# Interface changes in a nanobody designed against Glutaredoxin-C6-like

The target was Glutaredoxin-C6-like from malvids, possibly a single domain of the protein.

Target sequence: MALSKAKQIVSSAPVVVFSKSYCGFCNRVKQLFTQLGAAYKAIELDEERDGYEIQSALAEWTGRRTVPNVFISSKHIGGSDS

Starting nanobody, numbered sequentially along the chain: QVQLVESGGGLVQAGGSLRLSCAASGSIGKFWLMGWYRQAPGKQRDFLAVISSKGNTGYADSVKGRFTISRDNAKNTAYLQMNSLKVEDTAVYYCAAIGSRVNLALYWGQGTQVTVSS

Backbone model:
Amino acid sequence: MALSKAKQIVSSAPVVVFSKSYCGFCNRVKQLFTQLGAAYKAIELDEERDGYEIQSALAEWTGRRTVPNVFISSKHIGGSDS
Amino acid sequence: QVQLVESGGGLVQAGGSLRLSCAASGSIGKFWLMGWYRQAPGKQRDFLAVISSKGNTGYADSVKGRFTISRDNAKNTAYLQMNSLKVEDTAVYYCAAIGSRVNLALYWGQGTQVTVSS
């Protein structure tokens, strides 16, 4: 199921960014994590086969549907505006 | 002009503890993320811990259980409590921060030396 996949993804790295490839703000956030040298993983929801289902599961789980949607050690921290 | 200033470094015996502080100077809003890194001579800079403005934390496996990150949002300050220190923890410790959406930029401190003696 999409929720179990989302939870597996967020546990796979210290920082996980759910993103869309065309999102300028997401790309800025990813650039900052790269400059930081953080071990992060980015999931491009617009390029995932089940991206809509994953995004919907994240919204139900966390209350946030928009991107970027960021987790630290499987804890939801939202986007940079949170 | 924003600067991050680390303090609390020094010489400590193995098994001991230190608490590092990272305070922002200058006028900037709340940081979205604050974190700690370290770099030993001849090595790459390593991630240690990160804390969000909401208090959610993440740790590198190498320091889980020994190091604790915290922050004081009113002071725009992050802390790193380091317990059960080992000789291999010897490094320069750097604070890093990412501003909010309005000031979405990465800031680094100048570093503070931590030396753990056997």

All structures and outcomes below were predicted by computation, and none was measured in the laboratory.

## 1. N56P+G58L+V102L+A105R

In the binder's CDR2, N56 lay against target K75 and I77 and hydrogen-bonded to the H76 backbone, while G58 grazed target I72 and S73. In CDR3, V102 had no stable contact and A105 skimmed target R28 and L32. Predicted affinity rose sharply relative to the starting design, and this mutant became the baseline.

P56 kept the packing without the hydrogen bond, and L58 reached target P14 and I72. L102 and R105 added no contacts. Extra nonpolar burial at position 58 may have helped, although no change was isolated.

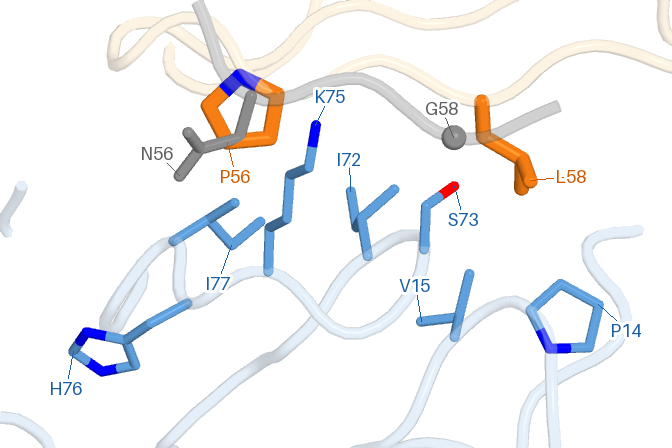
N56P+G58L near target P14, I72, K75 and I77, with old side chains gray, new ones orange and target residues blue. Throughout, dashed lines are the polar contacts of just the one model drawn; the text counts only contacts that most of the models share.

## 2. S52A+K54N+L58A+R105G

Binder S52 and K54 rested on target I77, L58 on target P14 and I72, and R105 grazed target R28 and L32. The prediction was weaker binding, and the baseline was retained.

A52 and N54 still contacted target I77, N54 bonded to the target H76 backbone, and G105 remained peripheral. A58 lost the leucine's packing, a plausible cost of shortening that side chain.

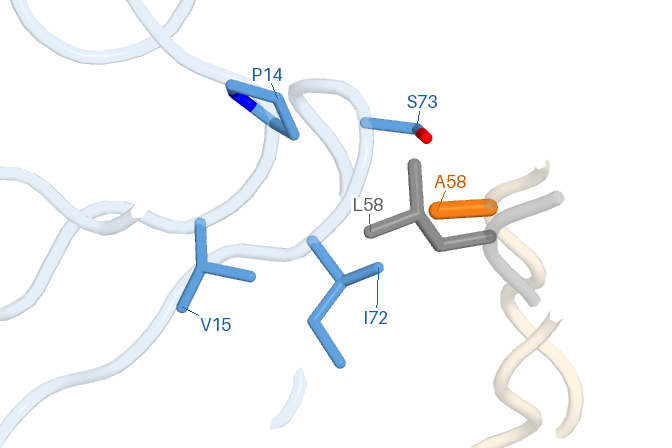
L58A beside target P14, V15, I72 and S73.

## 3. L33I+K54N+L106Y

Binder L33, in CDR1, contacted target F33, K54 contacted target I77, and L106, in CDR3, lay on target Q35 and L36. These changes raised predicted affinity substantially and were carried forward.

I33 kept its partner, while N54 exchanged packing for a hydrogen bond to the target H76 backbone. Y106 lay against target L32 and Q35 and bonded to the backbone of L32 and L36. Tyrosine may suit this helix because it offers both a broad ring and a hydroxyl.

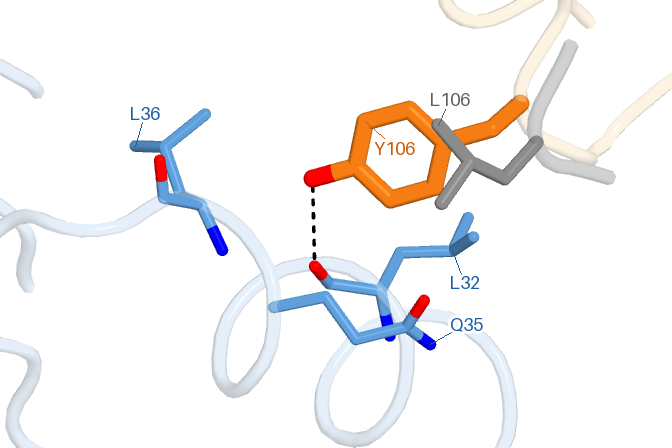
L106Y beside target L32, Q35 and L36.

## 4. V50S+N54P+S100G+L104V

Binder V50 lightly touched target L36 and I72, N54 bonded to target H76, S100 grazed target S80, and L104 covered target F25, R28, L32 and S80. The baseline was predicted to be much the better binder and was kept.

The mutant could not be placed reliably on the target, so contacts could not explain the loss. Proline and glycine may have disturbed the shapes of CDR2 and CDR3.

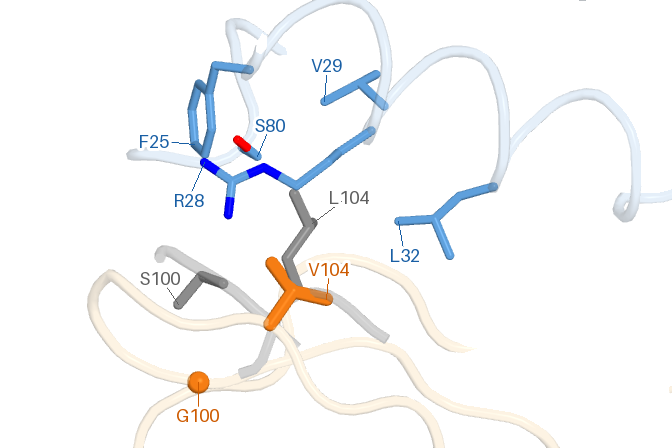
L104V+S100G overlaid on the baseline pose, near target F25, R28, L32 and S80.

## 5. T57L+L58Y+L104M+Y106L

The backbone of binder T57 bonded to target S73, and L58 contacted target P14. L104 and Y106 lay along the target helix spanning F25 to L36. The combination was a large loss for predicted binding and was discarded.

L57 and Y58 preserved their contacts, and M104 occupied much the same patch as leucine. L106 lacked the tyrosine's hydrogen bonds, and binder W32 lost its bond to target I77. Those missing bonds may have contributed.

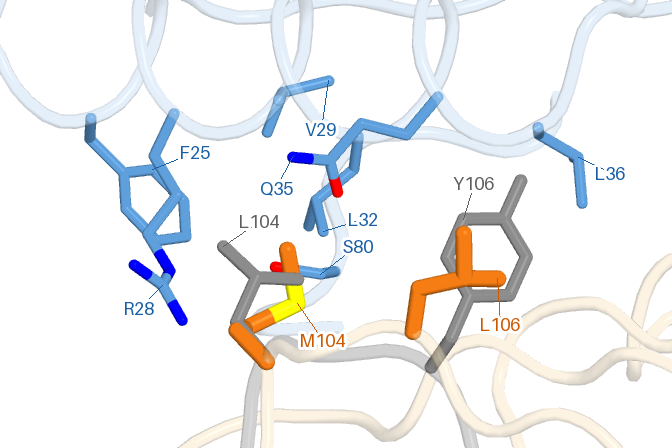
L104M+Y106L near target F25, V29, L32, Q35 and L36.

## 6. S100R+L104S

Binder S100 only brushed target S80, whereas L104 sat against target F25, R28, L32 and S80. For this mutant, predicted affinity rose, making it the new baseline.

R100 hydrogen-bonded along the target's C-terminal stretch, at I77, G79, S80 and D81, and formed a salt bridge with D81 despite the nearby positive charge of target R64. S104 made only a backbone hydrogen bond to target R28, and binder W32 shifted onto target F25 and G78. Either the polar network or the room freed at position 104 could have produced the gain.

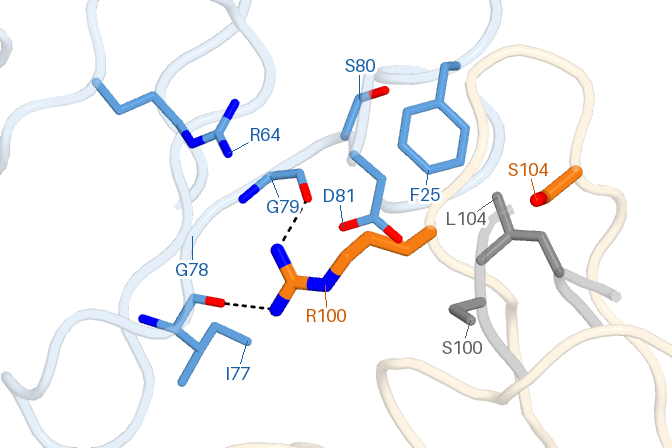
S100R+L104S near target F25, R64 and I77 through D81.

## 7. W32L+S104V

Binder W32, in CDR1, nestled among target F25, V70, I77, G78 and G79 and hydrogen-bonded to the I77 backbone. S104 bonded to target R28. The prediction was much weaker binding, so neither change was kept.

No dependable binding geometry emerged. Leucine lacks tryptophan's broad ring and side-chain hydrogen-bond donor, which offers one explanation, but the branched valine may also have interfered.

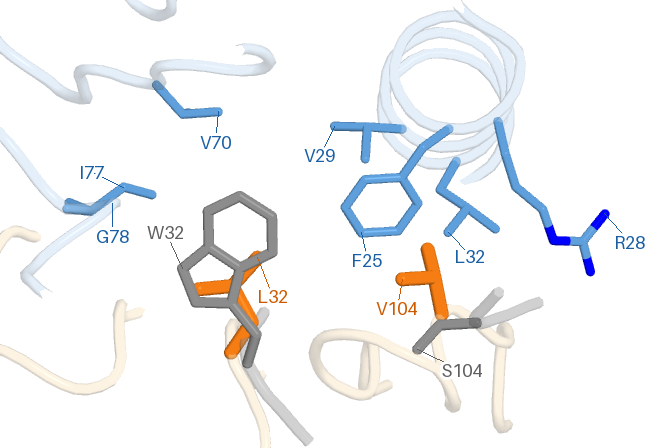
W32L+S104V near target F25, R28, V70 and I77.

## 8. N54V+L102T

Binder N54 bonded to the target H76 backbone. L102 by now rested on target F25, S80 and S82, with a backbone bond to target R28. These changes left predicted affinity about the same, and the baseline stood.

V54 packed against target I77, T102 made backbone bonds to target R28 and S82, and binder R100 lost its salt bridge. The exchanges may have offset one another, or the lost contacts may have mattered little.

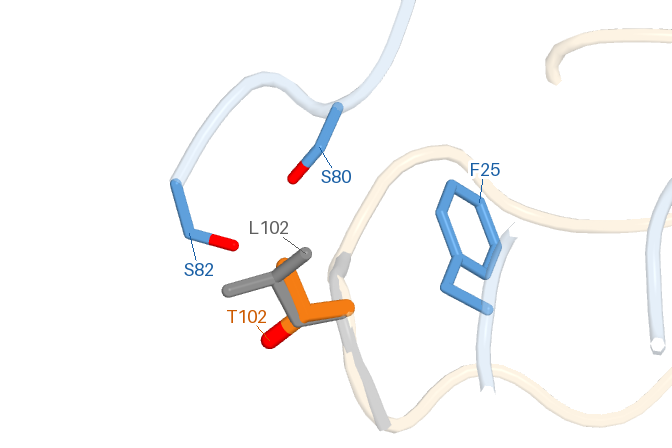
L102T beside target F25, S80 and S82.

## 9. L102P+S104L

Binder L102 contacted target F25, S80 and S82, and both it and S104 bonded to target R28 through their backbones. The baseline was expected to bind better than this mutant and remained in place.

P102 had no stable contact, while L104 settled on target R28, L32 and S80. Binder W32 moved from target F25 and G78 back to F33 and S80, suggesting that leucine at 104 promoted the earlier, less favorable arrangement.

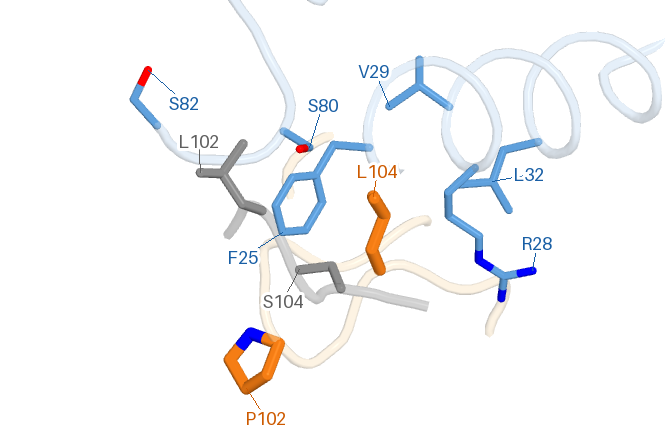
S104L+L102P near target F25, R28, L32, S80 and S82.

## 10. T57Y+S104D

Binder T57 and S104 used their backbones to bond to target S73 and R28, respectively. The pair of changes was neutral for predicted binding and was not adopted.

Y57 and D104 retained both bonds, and binder N54 gained contact with target I77. The substitutions were probably tolerated because neither bond required the original side chain, and aspartate kept position 104 short and polar.

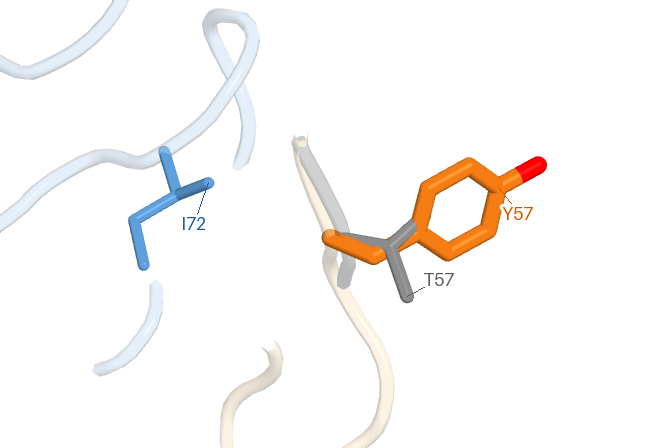
T57Y beside target I72.

## 11. P56N+R100S+R101G+L102V

Binder P56 lay on target K75 and I77, and R100 held the network around target D81. R101 grazed target F25 and S80, which L102 contacted more fully. Predicted affinity fell steeply relative to the baseline, which was retained.

N56 kept the packing, but S100 touched only target S82, G101 made a backbone bond to target S80, and V102 disengaged. The likely cause was a loosened CDR3, perhaps made more flexible by glycine.

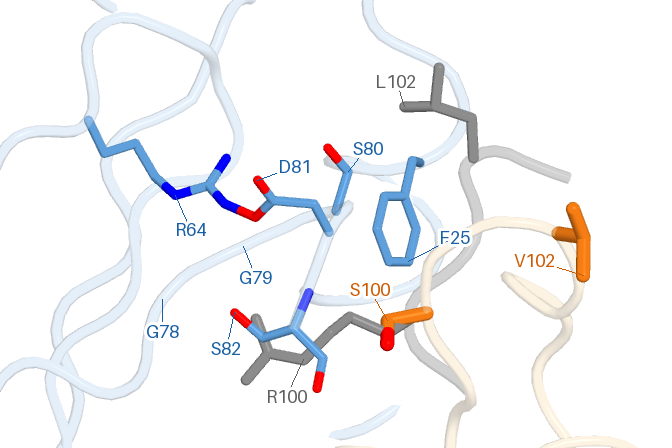
R100S+L102V near target F25, R64, S80, D81 and S82.

## 12. R100S+L102P

Binder R100 bonded to target I77, G79, S80 and D81, while L102 leaned on target F25, S80 and S82. The prediction showed no clear difference in binding, and the baseline was unchanged.

S100 bonded to target D81 through both backbone and side chain. P102 kept the bond to target R28 and contact with S82. Arginine therefore seemed dispensable when serine could still engage this target loop.

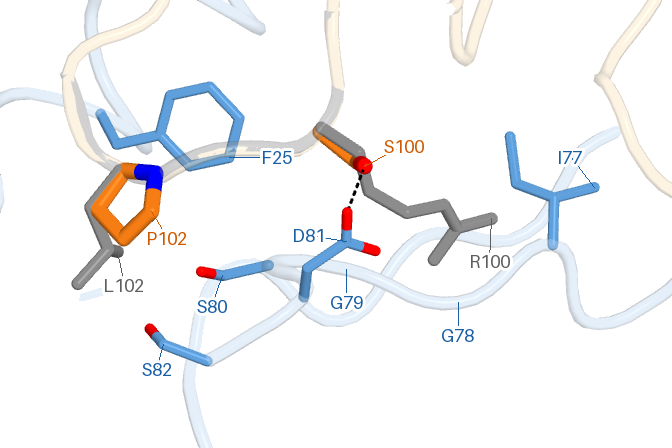
R100S+L102P near target F25 and I77 through S82.

## 13. P56K+A96S+R100H

Binder P56 contacted target K75 and I77, A96 contacted target L36, and R100 engaged the target's C-terminal stretch. These changes lowered predicted affinity greatly and were dropped.

The modelled complex was too uncertain to assign contacts. Lysine near target K75 could have been repelled, serine may have suited target L36 poorly, and histidine may not have reproduced the arginine's bonds.

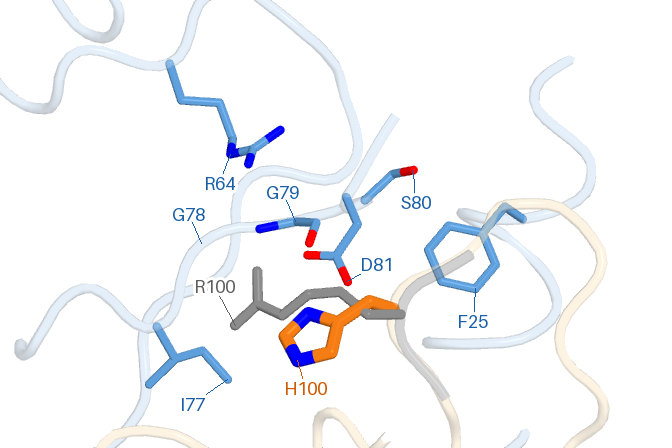
R100H overlaid on the baseline pose, near target R64, I77, G79 and D81.

## 14. W32L+T57I

Binder W32 filled the site formed by target F25, V70 and I77 through G79, and T57 bonded to target S73. The baseline remained the better predicted binder.

I57 kept the backbone bond, but binder L32 scarcely reached target I77, and R100 lost its bonds to target I77 and G79. Since position 57 had tolerated tyrosine, removal of the tryptophan ring was the likelier cause.

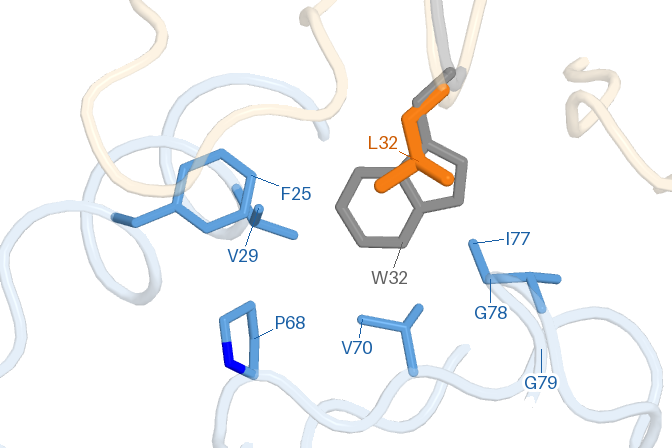
W32L among target F25, V70, I77, G78 and G79.

## 15. R100S+R101G+L102P+Y106L

Binder R100 engaged target D81 and its neighbors, R101 skimmed target F25 and S80, and L102 packed there. Y106 lay on target Q31, L32 and Q35. This set was a large loss for predicted binding and was not retained.

S100 made only glancing contact, G101 bonded to target S80, P102 touched target F25, and L106 sat on target Q35 and L36. Because R100S+L102P alone had been neutral, the comparison implicated R101G, Y106L or both in this background.

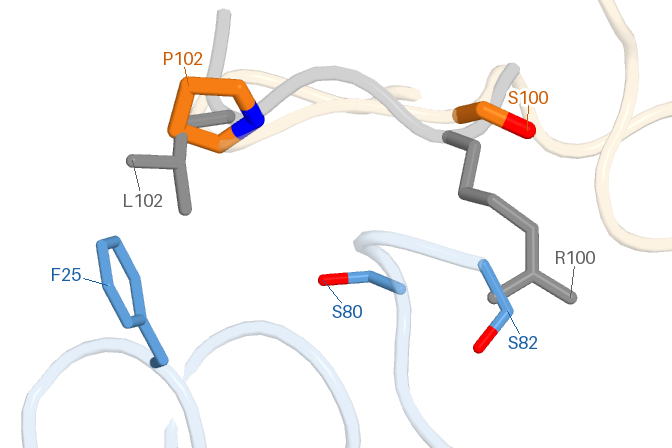
R100S+L102P near target F25, S80 and S82, with the baseline overlaid on the mutant's pose.

## 16. S52A+T57A+L58V+S104L

Binder S52, T57, L58 and S104 contacted target I77, S73, P14 and R28, respectively. Predicted affinity fell for this mutant, leaving the baseline in place.

The CDR2 contacts persisted, but the binder shifted, with L104 against target F25, R28, L32 and S80. Binder W32 lost its bond to target I77 and, as in mutant 9, left target F25 and G78. The recurrence pointed to leucine at 104 without isolating it.

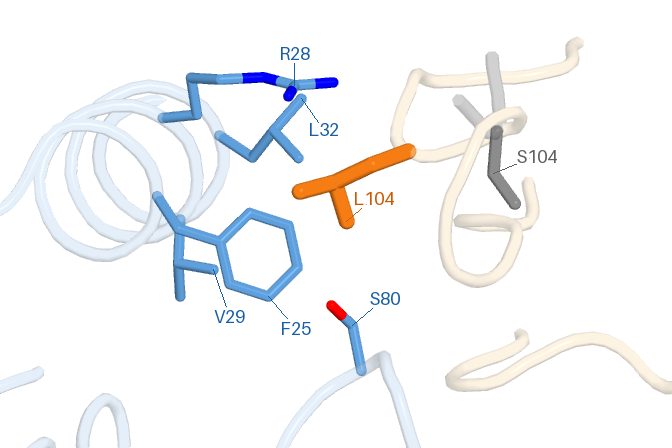
S104L near target F25, R28, L32 and S80, with the baseline overlaid on the mutant's pose.

## 17. W32L+I33L+P56L+T57Y

Binder W32 lay between target F25 and I77, I33 touched target L32, F33 and I77, P56 touched target K75 and I77, and T57 bonded to target S73. The prediction was far weaker binding, and the baseline was kept.

Binder L32 contacted only target G79, L33 lost target I77, and L56 kept its packing. Hydrogen bonds from binder positions 54, 57 and 100 to target H76, S73 and I77 disappeared. Losing tryptophan, compounded by the other changes, probably loosened the hold on this strand.

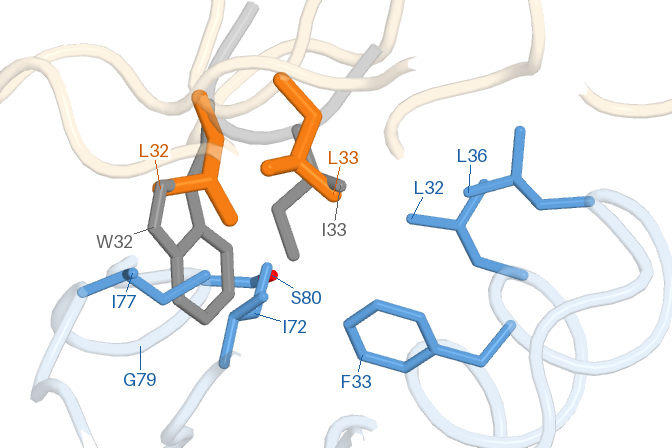
W32L+I33L near target L32, F33, I77 and G79.

## Final design and target preferences

The best design was mutant 6, which carried L33I+K54N+N56P+G58L+S100R+V102L+L104S+A105R+L106Y and was predicted to bind far better than the start, with a confidently modelled interface.

Final sequence: QVQLVESGGGLVQAGGSLRLSCAASGSIGKFWIMGWYRQAPGKQRDFLAVISSNGPTLYADSVKGRFTISRDNAKNTAYLQMNSLKVEDTAVYYCAAIGRRLNSRYYWGQGTQVTVSS

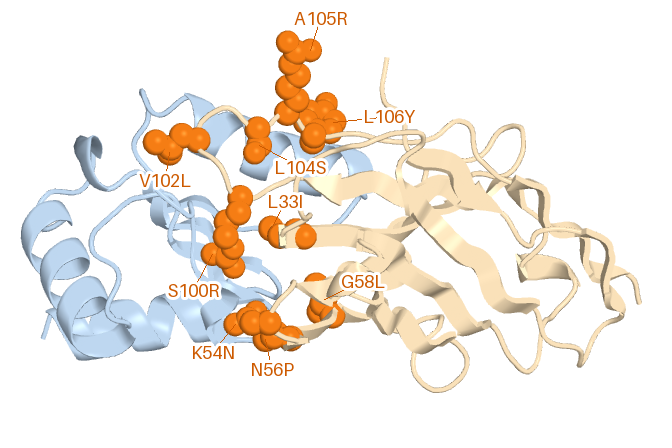
The final complex, with the target pale blue, the binder pale orange and side chains differing from the start shown as orange spheres.

The predictions favored a nonpolar core, with binder W32 against target F25, V70 and I77, supported by I33 and I98 on the target helix. Farther along that helix they favored tyrosine at binder position 106, with framework Y37, F47 and W108 around target Q35 and L36. In CDR2, the preferred combination placed P56 on target K75 and I77 and L58 on target P14. In CDR3, it paired a residue at 100 able to bond with target D81, either arginine or serine alongside P102, with a short polar residue at 104.

The predictions argued against leucine at binder position 32, a return to leucine at 104 or 106, and glycine at 101, although each was tested only together with other changes.